Engineer: The target is the KH type-2 domain of GTPase Era from Rippkaea orientalis: IREQILQQTRQEIPHSVAIVIEKVEETPTLTRVFAAINVERDSQKGIIIGKKGAMLKAIGTAAREQMQKLITGEVYLQLFVKVEP

The starting design is a 94-residue minibinder: SDNYFTPAGVGPDIVTVTPYDANGNVLEIYEYPNDPDRVFANHSKAETRKILLIVKDIPMAFGRALARMGLGEKYKEKFEKILKEINDAIAANQ

Predicted structure:
Amino acid sequence: IREQILQQTRQEIPHSVAIVIEKVEETPTLTRVFAAINVERDSQKGIIIGKKGAMLKAIGTAAREQMQKLITGEVYLQLFVKVEP
Amino acid sequence: SDNYFTPAGVGPDIVTVTPYDANGNVLEIYEYPNDPDRVFANHSKAETRKILLIVKDIPMAFGRALARMGLGEKYKEKFEKILKEINDAIAANQ
Repeated sequence: IREQILQQTRQEIPHSVAIVIEKVEETPTLTRVFAAINVERDSQKGIIIGKKGAMLKAIGTAAREQMQKLITGEVYLQLFVKVEP
Repeated sequence: SDNYFTPAGVGPDIVTVTPYDANGNVLEIYEYPNDPDRVFANHSKAETRKILLIVKDIPMAFGRALARMGLGEKYKEKFEKILKEINDAIAANQ
């Protein structure tokens, strides 16, 4: 069921973008989540980053807000855009 | 070895976007206030929908990581609620 839900979610997102959680570091007051945004080609990287990083900033702000609903304490989110063919 | 491209550090108050070149040199540093109440204020509906589709994958990937650590069952209801909220927002921006 969980795997099928994840597969359906991916069908609704451009096939060229994949999210991987690379690391989670926890302390009693802070959780740091390190996530990669994998794109297939360099041209897609520019779209995800946006002018002056504005698209990546919007992604990060919205994503951290959602992660805060899951995680107790302060949340720090670090995003990386990587090209993974 | 993979190239590092553009990390974004997202704290409670500040978002920092720092593009690097292939040699690891900083190209620019962009700092933004972290203002979740206004995150889509300057984005079109199409851009907002695109952002939300990407954001939807992050809690899903986090849930997979939690399951690998043996914590997945505790958060199931929270995941369902979050996904519904994101899906509703996507629909509102069609």

What does the site look like?

Analyst: The binder's first strand pairs with the target's backbone at Leu77 and Leu79. Its helices cover a hydrophobic target surface that includes Met55, Ile59, Met67 and Leu70. All structures and binding changes here are computed predictions, not observations.

Engineer: Does the binder mutation Asn34Ala reduce affinity?

Analyst: No, predicted affinity increases, making this candidate the template for further mutations. This loop residue trades a hydrogen bond with target Thr61 for one from its backbone to target Lys57. A smaller side chain may let the loop settle better.

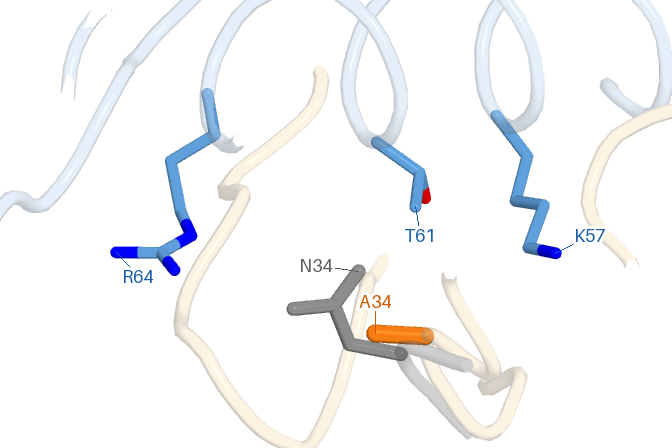
Asn34Ala, with the old side chain gray, the new one orange, and target Lys57, Thr61 and Arg64 blue. Each close-up shows one of several predicted models, with close polar atoms joined by dashes; the description keeps to bonds found in a majority of the models.

Engineer: With Phe5Tyr/Pro7Ile, would binding suffer?

Analyst: No, modelled binding improves, and both carry forward. Either ring at position 5 rests against target Phe80. Binder Pro7 only grazes the target strand, whereas Ile7 lies against its Gln78 and Phe80, and binder Thr6 gains a backbone hydrogen bond with target Val81. Proline suits strands poorly, so its removal plausibly helps, though that mutation isn't isolated.

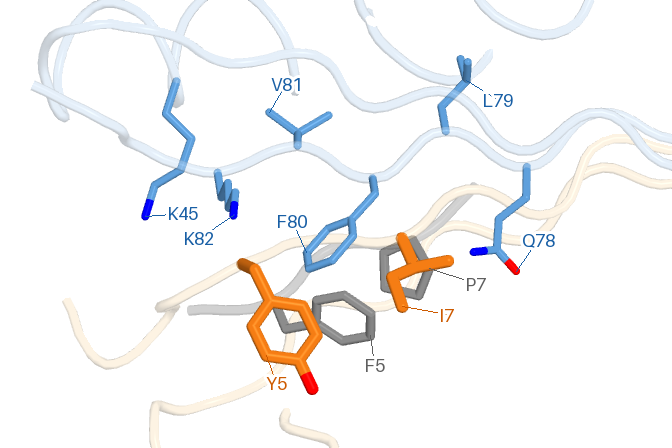
Phe5Tyr/Pro7Ile beside target Gln78, Phe80 and Val81.

Engineer: What does Asn3Gln/Thr6Leu/His43Ile do to affinity?

Analyst: It lowers predicted affinity, so the template stands. Binder Leu6 reaches target Val83, but binder residues 3 and 4 lose their backbone hydrogen bonds to target Lys45. Binder residue 43 shifts from target Ala58 to Met55. The losses may outweigh the gains, but the blame can't be divided.

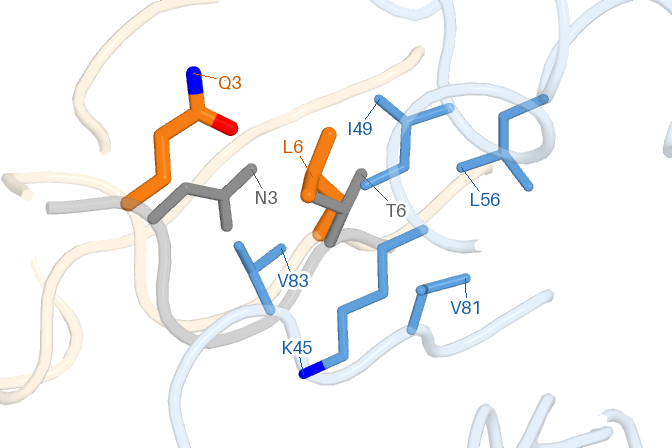
Asn3Gln and Thr6Leu near target Lys45, Ile49 and Val83.

Engineer: In which direction does Val10Phe push binding?

Analyst: Slightly downward in the prediction, so valine stays. The ring adds contacts with target Lys57 and Leu79, but binder Ala34 loses its bond to that lysine, and the binder's first helix loses some packing. The extra bulk may disturb the fit elsewhere.

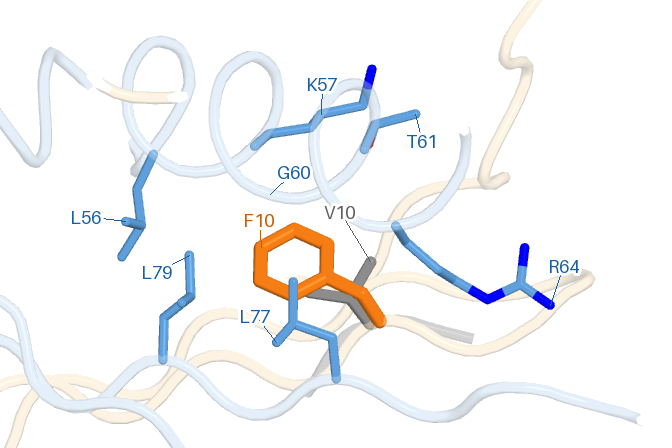
Val10Phe among target Lys57, Gly60, Arg64, Leu77 and Leu79.

Engineer: Does Tyr4Ser/Gly9Asp/His43Phe give the target a stronger partner than the template?

Analyst: Yes, a stronger one is predicted, and it becomes the template. Binder Ser4 adds a hydrogen bond to target Lys45, and binder Asp9 bonds to target Tyr76 and Gln78, where glycine offers almost nothing. Binder Phe43 spans target Met55 and Ala58, while histidine meets only the latter. Binder Asp2 also forms a salt bridge with target Lys45, despite approaching the target's like-charged Asp42. Any of the three mutations could contribute.

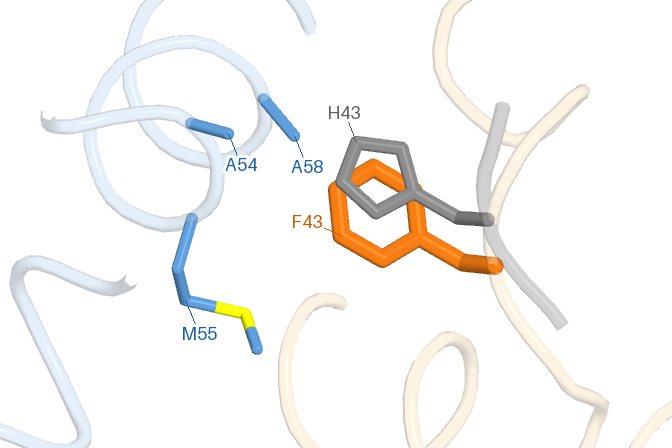
His43Phe beside target Ala54, Met55 and Ala58.

Engineer: How would binding shift with Val10Leu/Ala34Tyr/Arg49Glu?

Analyst: It is expected to weaken, so none is kept. Binder Leu10 gains target Leu79 but loses Arg64. Binder Tyr34 hydrogen-bonds to target Arg64 and Glu65, giving up the backbone bond to Lys57. Neither residue at binder position 49 makes lasting contact. Enlarging two residues beside the same arginine may crowd the site.

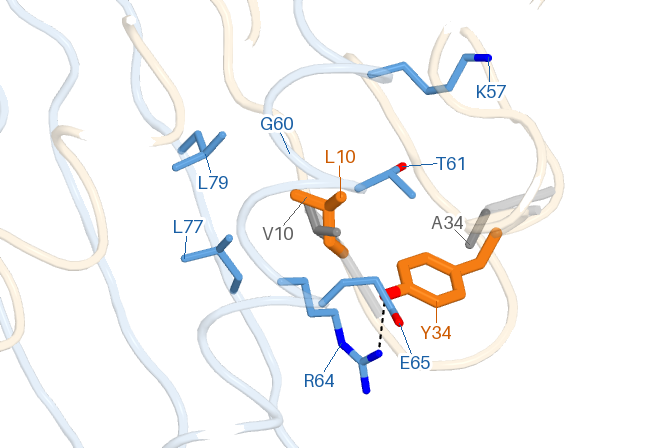
Val10Leu and Ala34Tyr around target Thr61, Arg64, Glu65 and Leu79.

Engineer: Does Pro19Ile/Lys50Phe reduce affinity?

Analyst: No, computed affinity seems steady, and the template is unchanged. Neither original residue holds a persistent contact. Binder Ile19 brushes target Ile49, and binder Phe50 nestles against target Ile13, Ile47, Ile48 and Met55. Binder Val17, however, loses target Gly53 and Lys57, which may offset that.

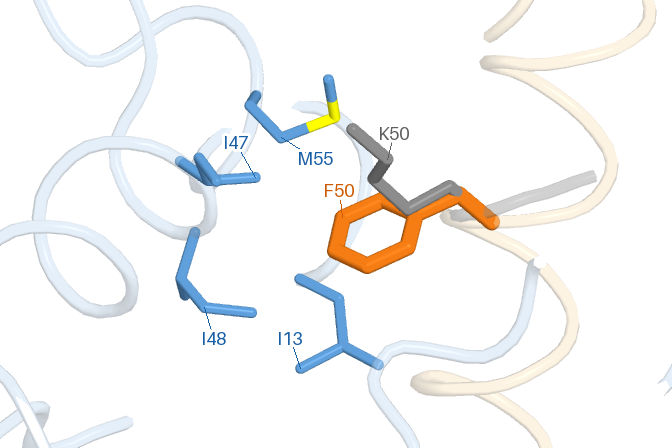
Lys50Phe with target Ile13, Ile47, Ile48 and Met55.

Engineer: If Asp9Leu/Val15Gln were made, would binding suffer?

Analyst: No, it should hold steady by the prediction, and neither is adopted. Binder Leu9 touches target Gln78 but can't form aspartate's hydrogen bonds. Binder Gln15 keeps valine's contact with target Lys57 and adds hydrogen bonds to that residue's backbone and to target Thr61. The exchanges may cancel.

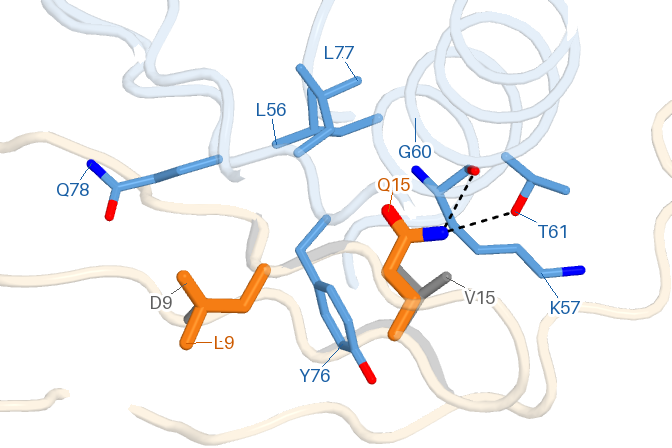
Asp9Leu/Val15Gln near target Lys57, Thr61, Tyr76 and Gln78.

Engineer: What does Asp9Tyr/Ile82Gln do to affinity?

Analyst: It lowers predicted affinity sharply, so this candidate is dropped. Binder Tyr9 touches target Gln78 without aspartate's hydrogen bonds. Binder Ile82 lies against target Gln66, Lys69 and Leu70; glutamine hydrogen-bonds to Gln66 but loses Lys69. The previous candidate tolerates losing aspartate, so I suspect the cost of burying a polar amide at 82, though tyrosine may share the blame.

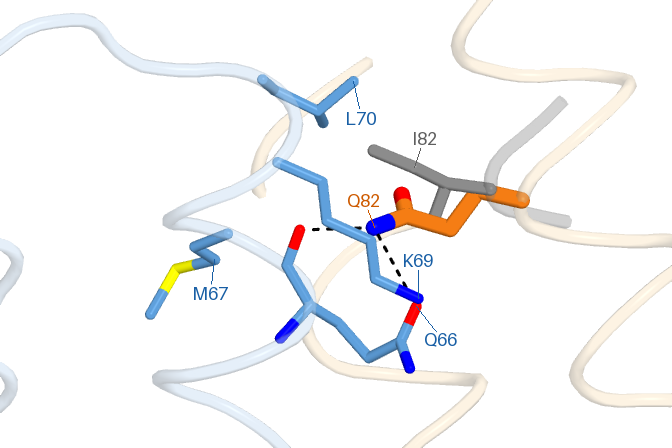
Ile82Gln against target Gln66, Met67, Lys69 and Leu70.

Engineer: Which way does Ser4Asp/Ile51Ala push binding?

Analyst: Modelled binding stays put, as does the template. Binder Asp4 keeps the backbone bond to target Lys45 and replaces serine's other bond with a salt bridge to target Lys82. Binder Ala51 retains target Ile59 but loses Met55 and Ala58. Either both changes are minor or they compensate.

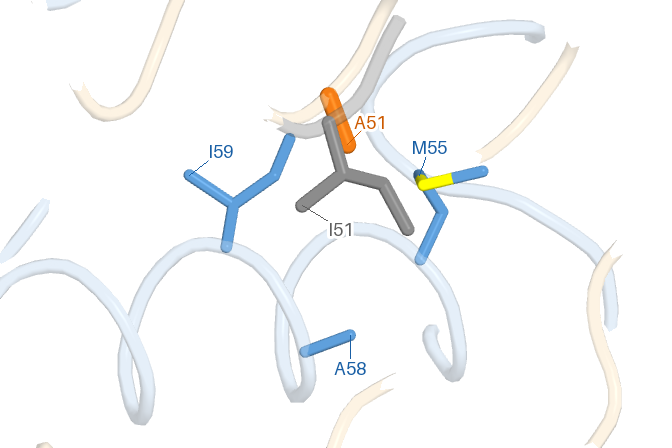
Ile51Ala beside target Met55, Ala58 and Ile59.

Engineer: Does Tyr5Phe make a stronger partner?

Analyst: No, the prediction is an equivalent one, so the template keeps tyrosine. Both rings sit against target Phe80, suggesting that the hydroxyl matters little.

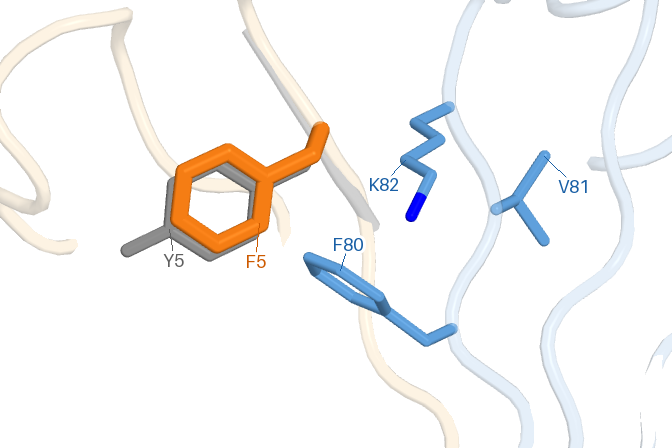
Tyr5Phe beside target Phe80, Val81 and Lys82.

Engineer: How would binding shift if the binder took on Tyr5Phe/Pro59Phe?

Analyst: It is predicted to strengthen, and this candidate becomes the template. Position 5 still meets target Phe80. Binder Pro59 hardly reaches target Met67, whereas Phe59 covers target Gln66 and Leu70. Binder Met69 and Tyr75 also pick up target Val24 and Ile71, respectively. Since Tyr5Phe alone is neutral, Pro59Phe likely supplies the gain, perhaps by adding hydrophobic surface and relieving the helix of a proline.

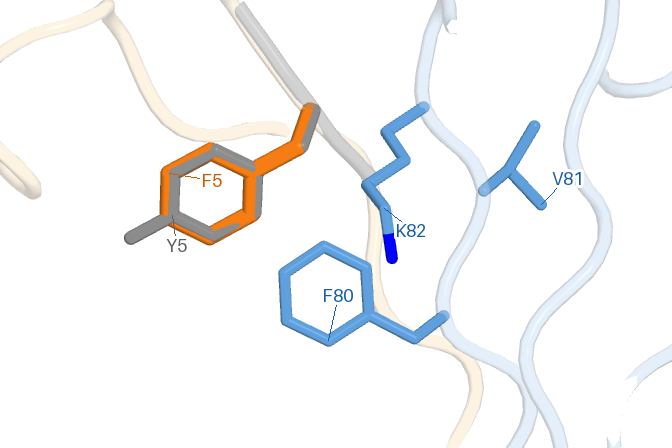
The Tyr5Phe mutation of this pair, with target Phe80, Val81 and Lys82.

Engineer: Does Val10Ile/Phe79Tyr reduce affinity?

Analyst: No, predicted affinity is about level, and the template stands. Binder Ile10 preserves valine's contacts and adds target Leu79, while either ring at binder position 79 meets target Leu70. These conservative changes seem to preserve the fit.

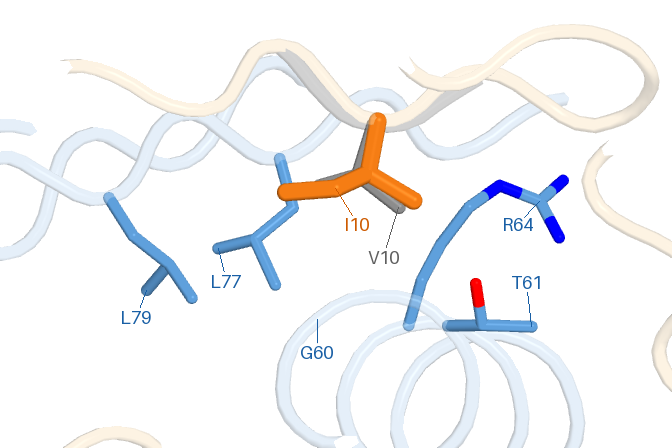
Val10Ile among target Gly60, Arg64, Leu77 and Leu79.

Engineer: Would binding suffer with Phe5Tyr/Glu47Gln?

Analyst: No, computed binding holds steady, and neither carries forward. Binder residues 5 and 47 still touch target Phe80 and Met55, respectively. The methionine contact apparently needs no charge.

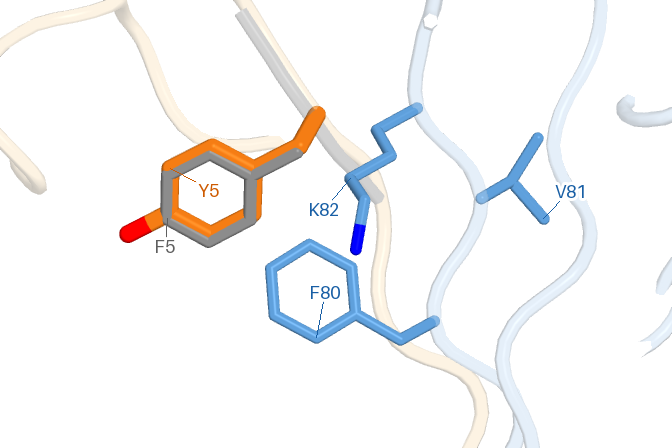
Phe5Tyr near target Phe80, Val81 and Lys82.

Engineer: Which candidate ranks best overall?

Analyst: The one carrying Tyr4Ser/Pro7Ile/Gly9Asp/Asn34Ala/His43Phe/Pro59Phe relative to the start. Its predicted binding is far better than the starting design's, and its interface is confidently modelled: SDNSFTIADVGPDIVTVTPYDANGNVLEIYEYPADPDRVFANFSKAETRKILLIVKDIFMAFGRALARMGLGEKYKEKFEKILKEINDAIAANQ

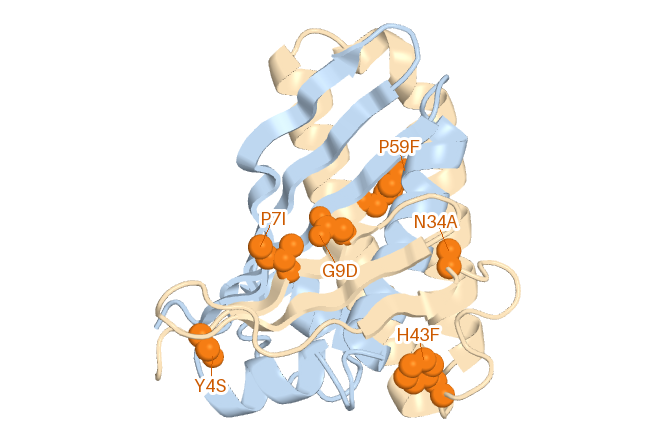
The final complex, with the target pale blue, the binder pale orange, and side chains that differ from the start as orange spheres.

Engineer: So what does this target want from a binder?

Analyst: The predictions favor a strand whose residues 6, 8 and 10 pair with target Val81, Leu79 and Leu77. Along that binder strand, they favor an aromatic at 5, isoleucine over proline at 7, and valine or isoleucine at 10. Binder Ser4 and Asp9 supply hydrogen bonds, though equally ranked candidates replace them. In the binder's loops, alanine suits 34, and phenylalanine at 43 covers target Met55 and Ala58.

On the binder's helices, the predictions favor hydrophobic side chains, notably Phe59 and Ile82 around target Gln66 and Leu70. They argue against proline in the contacting strand or helix and, less certainly, against bulk at 10 and 34, a polar residue at 82, or losing the bonds to target Lys45. Extra contacts alone don't ensure better predicted binding, since they often come with losses elsewhere.